# Side-chain replacements in a nanobody against a Gigantopelta aegis lectin-like protein

The target was lectin-like isoform X1 from Gigantopelta aegis, possibly a single domain of the full protein. Its site consisted mostly of loops near the C-terminus, with a few strand residues alongside. All structures and all gains, losses and ties described here were computed rather than measured.

Target sequence: MGQDVSKTAENKQKYVSIPGMIRHWSCGHFIHPRGGSKNPDNDTKLVIHDAIHSNMTFRFVQFEGPWGYIEHVTSGKVVHPRGGSSDPKSGTVLVLHEARHAGALFTFHYDYHLIQHKGGKYIHPKGGSVSPPNDTELVLHEDVHDGMRWVVVTVNNVETPLYVQ

Starting nanobody: QVQLVETGGGSVQAGDSLTLSCAASERTFDGFLIGWYRQVPGKEREPVAALRVRDGRTNYADSVEGRFTISRDNAKNTMYLRMSSLKPEDTAVYYCAAYTSDKGGKSKAYWGQGTQVTVSS

Modelled complex:
């Protein structure tokens, strides 16, 4: 393995994905900022909702390796655990916030349909239901089950990864 | 190493059908997602059909829903796009893609070189 990997990696520009929608595997509803605003305030909670419109699209903004920000396209704010911890506790609510730091890094495990915070926990609808009602808040939790799986689709309604290395 | 090769493209008239094939040199279509994409010169490549490996469910862009069908044959390491009721706006280069994970959990994409489909009025 005498290849020049570090030089190749340094020449690569950071990736910014096309917009997509994040859909709950079981119920088919989507991640939204609560209220559906084009430009939600900092600390606006993320929820499940069945509506489709331009204010519920997200894109992946690569930071390093598989880790990056989940950016709300119309506002430029990114998904955070409330409080911005790099190791948030179980049940920490997810919000949108403008800050970009280590506590806002996520990765997508497309093969298992999971979204993981860099602190190790996964995005869940609160309560872990396979059929969360509209306005169910999103939280971070360590459990893995069918109520916390997510499908990423383009705005053209086709499943595709937003980022692969 | 892994190679995907599309075949079945060509020139047809509106209303015709075509079936595209994508053959893999190694077992590739048992990862997590397979799909077909298309690109018109000067525009971004767009996904048109996807098949989720985990449960076999398919989804399609609205512009092709009801006309295109994605499928695979794991025994032959081949996936397909059956296109019916073709329209001039379906004219594009079509690419197949397969998505897998490595042992470290990192996602990886494999792409074909593309096949031209041209639909005349």
């Amino acid at each position: 393995m005498g290849q020049d990997v570090s030089k190749t990696a340094e020449n690569k520009q950071k990736y910014v994905s096309i917009p997509g929608m994040i859909r709950h595997w079981s119920c088919g509803h989507f991640i939204h900022p609560r209220g559906g605003s084009k430009n939600p305030d900092n600390d606006t909670k993320l929820v499940i909702h069945d509506a489709i419109h331009s204010n519920m699209t997200f894109r992946f903004v690569q930071f390093e390796g598989p880790w990056g920000y989940i950016e709300h396209v119309t506002s430029g704010k990114v998904v955070h655990p409330r409080g911005g911890s790099s190791d948030p506790k179980s049940g920490t609510v997810l919000v949108l916030h403008e800050a970009r730091h280590a506590g806002a890094l996520f990765t997508f495990h497309y093969d298992y349909h999971l979204i993981q915070h860099k602190g190790g926990k996964y995005i869940h609808p609160k309560g872990g239901s396979v059929s969360p009602p509209n306005d169910t808040e999103l939280v971070l939790h360590e459990d893995v089950h069918d109520g916390m799986r997510w499908v990423v689709v383009t705005v053209n309604n086709v499943e595709t990864p937003l980022y692969v290395q | 190493q892994v190679q995907l090769v599309e075949t079945g493209g060509g020139s047809v008239q509106a209303g015709d059908s075509l079936t595209l094939s994508c053959a893999a040199s190694e077992r590739t279509f048992d990862g997590f997602l397979i799909g077909w994409y298309r690109q018109v010169p000067g525009k971004e490549r767009e996904p048109v059909a996807a098949l989720r490996v985990r449960d076999g469910r398919t989804n399609y862009a609205d512009s092709v829903e009801g006309r295109f069908t994605i499928s695979r044959d794991n025994a032959k390491n081949t996936m397909y796009l059956r296109m019916s009721s073709l329209k001039p706006e379906d004219t594009a280069v079509y690419y197949c893609a397969a998505y897998t994970s490595d042992k470290g959990g990192k996602s990886k994409a494999y792409w074909g070189q593309g096949t031209q489909v041209t639909v005349s009025s």

Residues are numbered sequentially along each chain, without an antibody numbering scheme. The nanobody's three CDR loops and part of its framework met the target's stretch from Val158 to Val164 and a patch including Trp25, Tyr110 and Asp111. Each round modified the reference, meaning the best design so far, and was compared with it.

## Round 1: Phe32Asn, Asp55Ile and Ser107Asn

Together, these replacements were predicted to impair binding severely. In the reference, CDR1's Phe32 lay against the target's Tyr110, Asp111 and Pro161, CDR2's Asp55 against Trp25, and CDR3's Ser107 against Val164. The variant could not be placed reliably. Losing the aromatic ring may have mattered, but the three effects could not be separated.

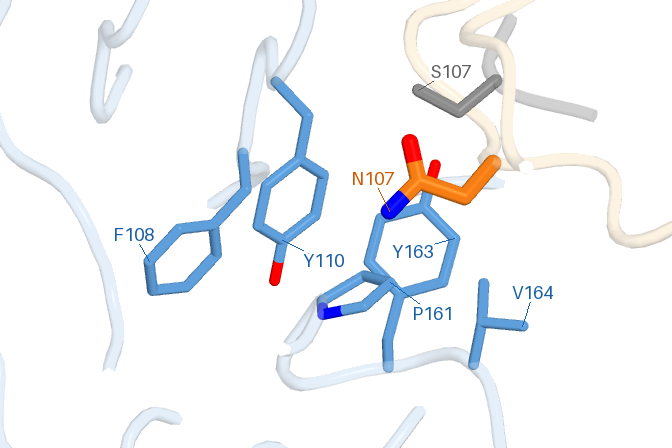
Ser107Asn near target Tyr110, Pro161, Tyr163 and Val164, with the old side chain gray, the new one orange and the target blue. The close-ups each come from a single predicted structure, whose polar contacts are dashed; the text goes by what most predictions agree on, which may be fewer bonds.

## Round 2: Asn59Phe, Ser101Met and Ser107Ala

Predicted affinity fell sharply, and no dependable complex emerged. Asn59 in CDR2 had hydrogen-bonded to the backbone of target Glu159, and Ser101 in CDR3 to target Asp111. Phenylalanine and methionine lack equivalent polar groups, a plausible cost, although position 107 also lost its hydroxyl.

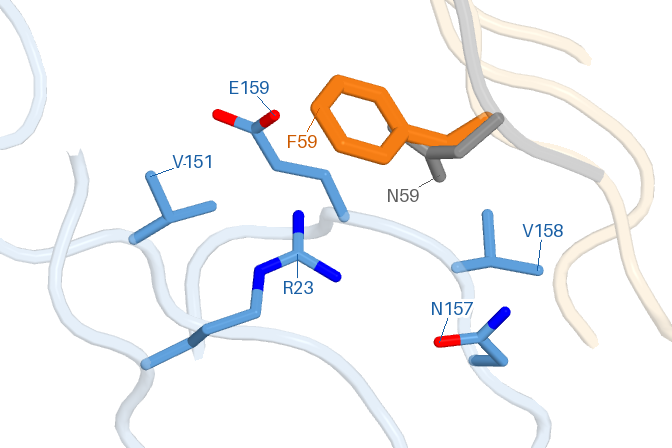
Asn59Phe laid onto the reference pose, near target Arg23, Val158 and Glu159.

## Round 3: Ala50Tyr, Ser101Asn and Ser107Met

This variant ranked far worse. Ala50 in CDR2 had rested against the target's Glu159, and the two serines against Asp111 and Val164. All three side chains grew, so crowding was possible, but the pose was too uncertain to show it.

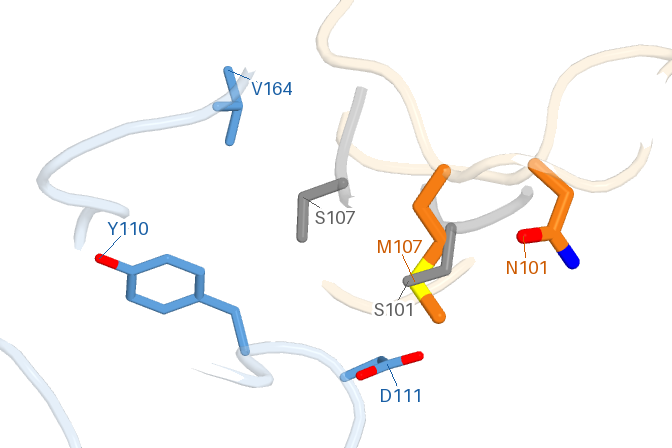
Ser107Met and Ser101Asn laid onto the reference pose, near target Tyr110, Asp111 and Val164.

## Round 4: Ser101Thr

The replacement was predicted to be tolerated, ranking about level with the reference. Threonine adds a methyl group while keeping the hydroxyl, and it preserved both the hydrogen bond and the packing with target Asp111. With no clear gain, the starting design remained the reference.

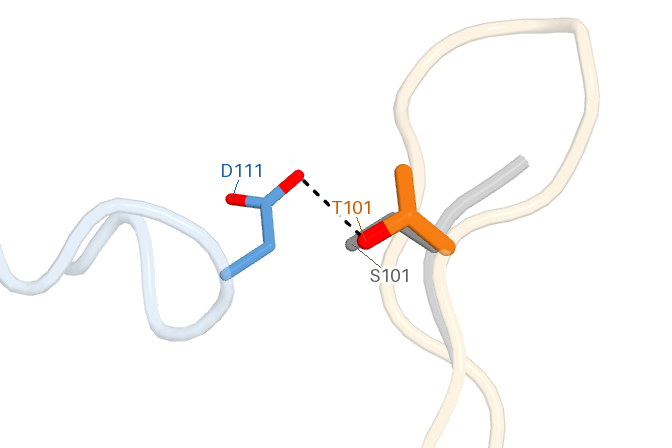
Ser101Thr beside target Asp111.

## Round 5: Phe32Met, Arg52Asn and Asn59Glu

The modelled interaction became much weaker, with no trustworthy pose. Arg52 in CDR2 had formed a salt bridge with target Glu159 and touched Trp25 and His113. The variant removed that positive charge and put a negative one at position 59, near the same glutamate. Repulsion may have contributed, as may the loss of the ring at position 32.

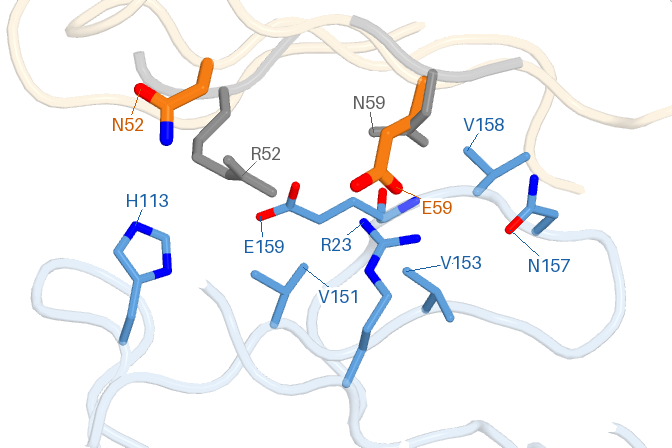
Arg52Asn and Asn59Glu laid onto the reference pose, near target Arg23, His113 and Glu159.

## Round 6: Ser107Ile

Predicted affinity fell. Isoleucine kept serine's contact with target Val164 and also reached Tyr110, while the nanobody's Ser101 stopped packing against Asp111. Hydrophobic neighbours might seem to suit isoleucine, but its bulk may have been hard for CDR3 to accommodate.

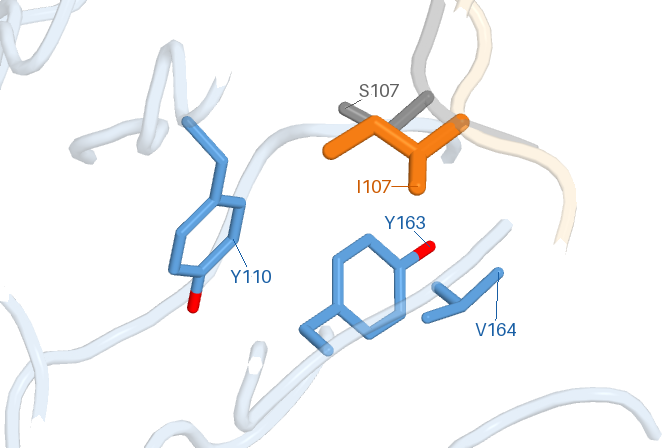
Ser107Ile among target Tyr110, Tyr163 and Val164.

## Round 7: Ser107Leu

Leucine was predicted to be highly damaging. Serine had fitted against target Val164, whereas this variant had no reliable placement. Together with the isoleucine result, this suggested limited room at position 107.

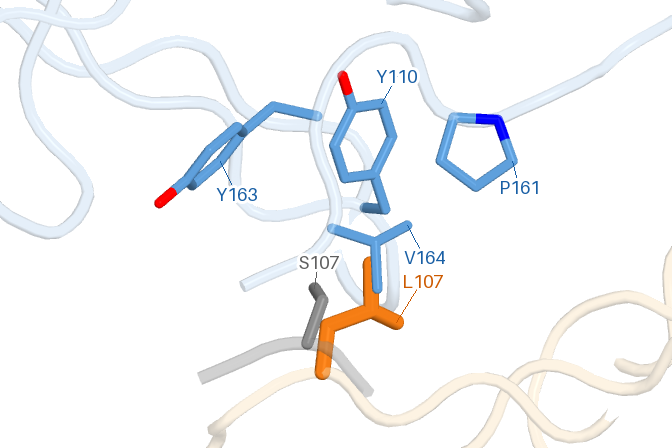
Ser107Leu near target Tyr110, Pro161, Tyr163 and Val164.

## Round 8: Arg52Lys, Arg54Gln and Asp55Val

These CDR2 replacements ranked far worse and left the binding mode unresolved. All three original residues had touched target Trp25, with Arg54 also near the positively charged Arg149. Lysine retained the charge at position 52 but lacked arginine's flat guanidinium group, which suits aromatic rings and carboxylates. Its share of the loss remained unknown.

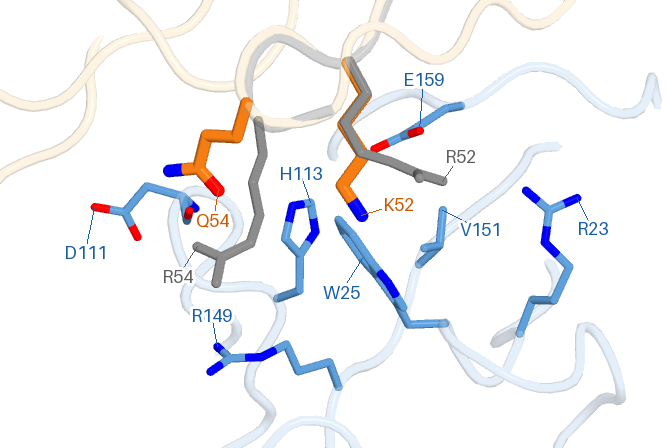
Arg52Lys and Arg54Gln laid onto the reference pose, near target Trp25, Arg149 and Glu159.

## Round 9: Ser101Arg

Arginine was predicted to impair binding. It exchanged serine's hydrogen bond to target Asp111 for a salt bridge, and both touched and hydrogen-bonded to Tyr112. Elsewhere, the nanobody's Arg52 lost contact with His113, and its Asp55 with Trp25. The contacts did not clearly explain the decline, though immobilizing and desolvating a long, charged side chain can cost more than its new bonds return.

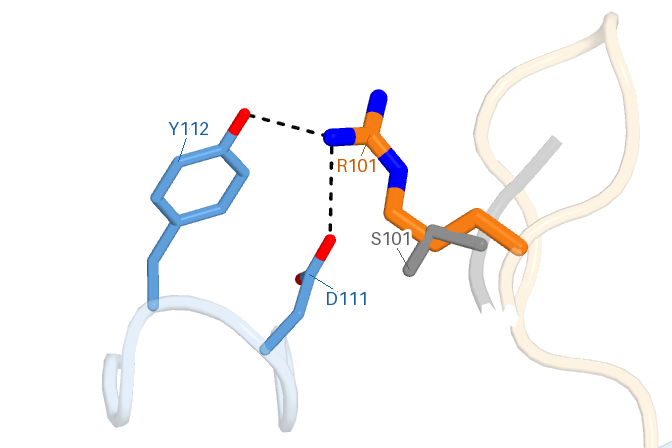
Ser101Arg beside target Asp111 and Tyr112.

## Round 10: Arg52Thr

The modelled interaction weakened. Threonine still touched target Trp25, but lost His113 and offered Glu159 only a hydrogen bond. The nanobody's Arg57 gained contacts with Trp25 as Arg54 lost its own. Removing the charge near target Arg23 apparently did not compensate for giving up the salt bridge.

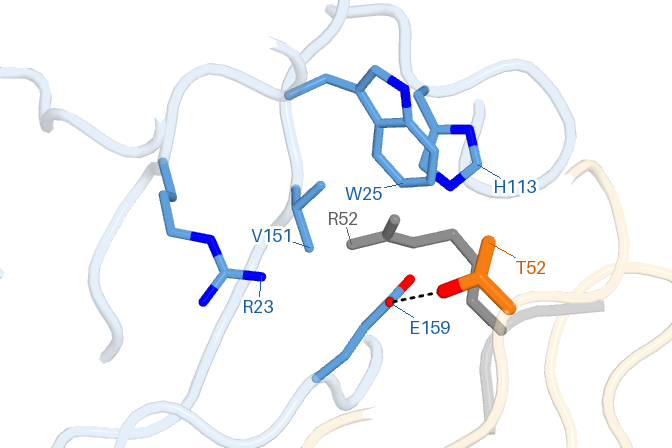
Arg52Thr near target Arg23, Trp25, His113 and Glu159.

## Round 11: Arg52Gln, Asn59Gly and Ser107Val

Predicted affinity dropped steeply, and the complex could not be modelled with confidence. Glutamine could not reproduce the salt bridge to target Glu159, and glycine had no side chain to bond to that residue's backbone. Valine also added bulk at the position facing Val164, so several explanations remained open.

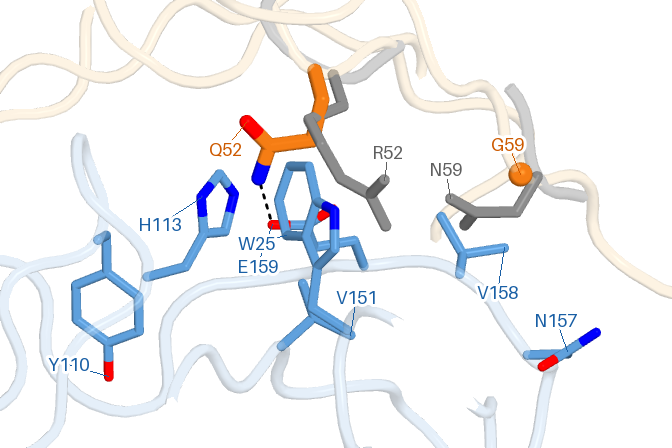
Arg52Gln and Asn59Gly near target Trp25, Val158 and Glu159.

## Round 12: Lys106Asn

This CDR3 replacement was predicted to improve binding and became the new reference. Lysine had only grazed the target's terminal Gln165, and asparagine did the same. Packing was actually lost between the nanobody's Arg52, Asp55 and Ser101 and the target's His113, Trp25 and Asp111, respectively. The contacts therefore did not explain the gain; a shorter, neutral residue may simply have suited the loop.

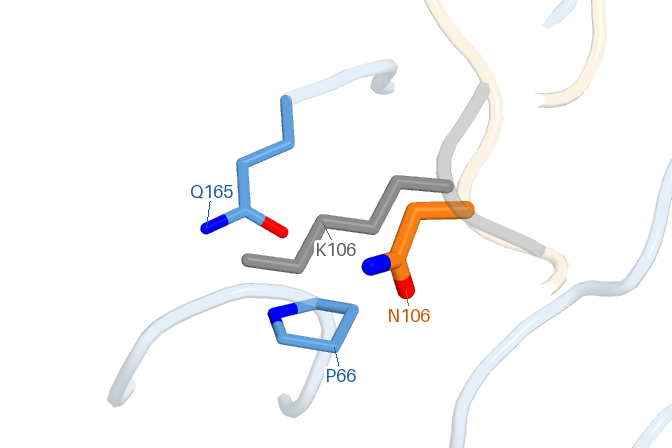
Lys106Asn near target Pro66 and Gln165.

## Round 13: Ser107Leu

On the Asn106 background, leucine again ranked far worse. Serine's contact with target Val164 gave way to an uncertain pose, so changing the neighbouring residue had not made leucine acceptable.

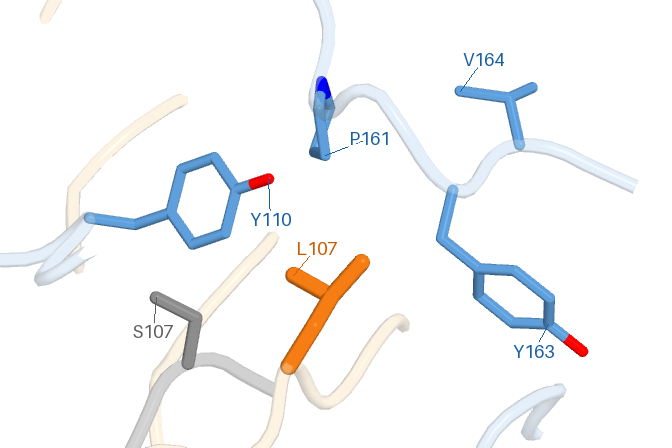
Ser107Leu with target Tyr110, Pro161, Tyr163 and Val164.

## Round 14: Ser101Gly

Predicted affinity declined. Glycine lost the hydrogen bond to target Asp111 and hardly reached that residue. The nanobody's Phe32 gained contact with Pro161 and its Arg52 with His113, while Arg54 approached the like-charged Arg149. Since threonine had been tolerated and arginine had not, a compact side chain with a hydroxyl seemed to fit best.

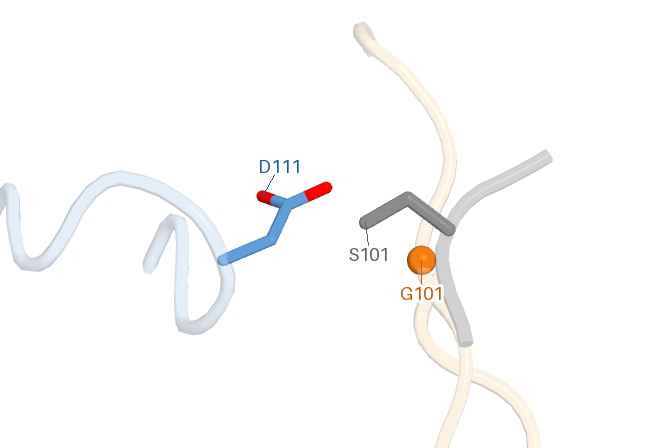
Ser101Gly beside target Asp111.

## Round 15: Tyr99Phe, Ser101Thr and Lys108Tyr

This CDR3 combination was predicted to be advantageous and became the reference, retaining Asn106. Phe99 kept tyrosine's contact with target Pro161 but lost Val164. Thr101 preserved the hydrogen bond to Asp111 and restored packing there. Tyr108 lay against Gln165, whereas lysine had only brushed Val164, and the nanobody's Phe32 regained contact with Pro161.

Closer packing may have helped, but no single replacement could be credited. Threonine alone had been neutral on the earlier background.

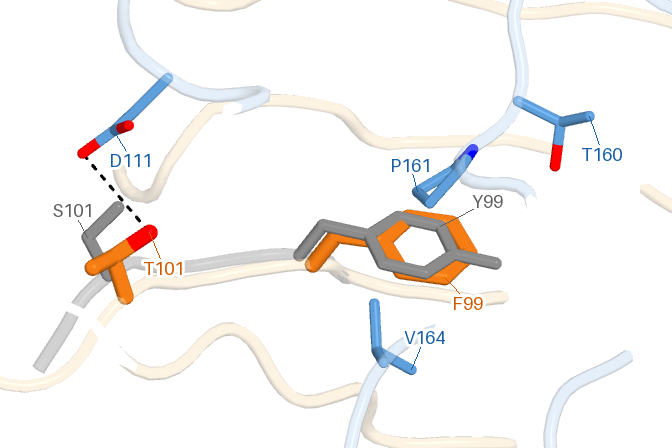
Tyr99Phe and Ser101Thr near target Asp111, Thr160, Pro161 and Val164.

## Round 16: Arg52Leu, Arg54Val and Tyr108His

The modelled interaction grew far weaker, and no convincing pose remained. Leucine could not maintain the salt bridge to target Glu159, a likely cost given the Arg52Thr result. Arg54 had only skimmed the target's Asp111, Tyr112 and His113, and Tyr108 had touched Gln165; the effects of replacing them were not isolated.

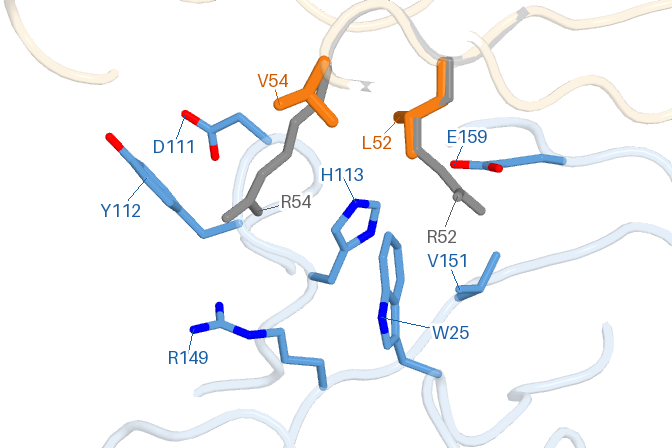
Arg52Leu and Arg54Val laid onto the reference pose, near target Trp25, His113 and Glu159.

## Round 17: Asp55Ser, Thr101Leu and Ser107Pro

These replacements were predicted to be very damaging, and the nanobody shifted on the target. Position 55 lost its faint contact with Trp25. Leu101 gave up the hydrogen bond to Asp111 and scarcely reached Tyr110. Ser107 had touched Val164 and made a backbone hydrogen bond with Gln165; proline, which restricts the backbone and has no amide hydrogen, instead met Tyr110, Pro161 and Tyr163.

The nanobody's Arg52 and Asn106 found new hydrogen bonds, but its Phe32, Pro47 and Ala50 lost contacts with Asp111, Thr160 and Glu159, respectively. The new arrangement apparently did not repay these losses.

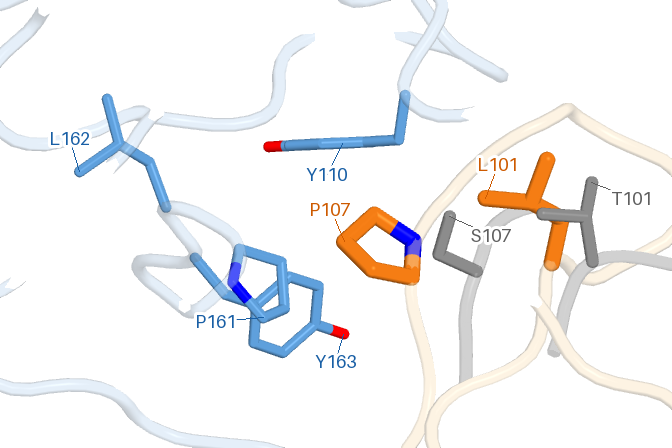
Ser107Pro and Thr101Leu, with the reference laid onto the new pose, near target Tyr110, Pro161 and Tyr163.

## The resulting design and what the target favored

The best design came from round 15 and carried Tyr99Phe, Ser101Thr, Lys106Asn and Lys108Tyr, all in CDR3. It ranked far better than the start, and its interface was predicted with confidence.

Final nanobody: QVQLVETGGGSVQAGDSLTLSCAASERTFDGFLIGWYRQVPGKEREPVAALRVRDGRTNYADSVEGRFTISRDNAKNTMYLRMSSLKPEDTAVYYCAAFTTDKGGNSYAYWGQGTQVTVSS

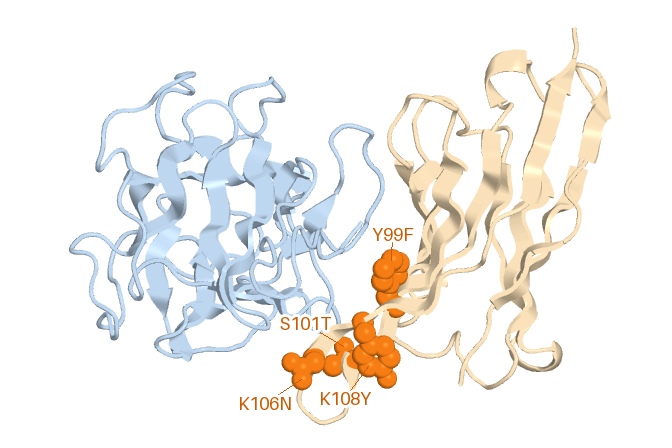
The final complex, with the target pale blue, the nanobody pale orange and the side chains that differ from the start as orange spheres.

The predictions favored a nanobody that held the target from Glu159 to Gln165. Arg52 supplied a salt bridge to Glu159 while touching Trp25, and Asn59 bonded to the glutamate's backbone. Phe32, Leu33 and Phe99 gave target Pro161 hydrophobic partners, Ala50 rested against Glu159, and framework Tyr37 and Pro47 met Thr160. Of these positions, only 52 was tested alone, so the others' roles were inferred mainly from contacts.

In CDR3, the models preferred serine or threonine at 101, facing target Asp111, and a small serine at 107, beside Val164. Near Gln165, asparagine ranked above lysine at 106, and tyrosine at 108 was part of a favorable combination. The predictions argued against giving up arginine at 52, using glycine or arginine at 101, and placing bulky aliphatic residues at 107, even where these made new contacts.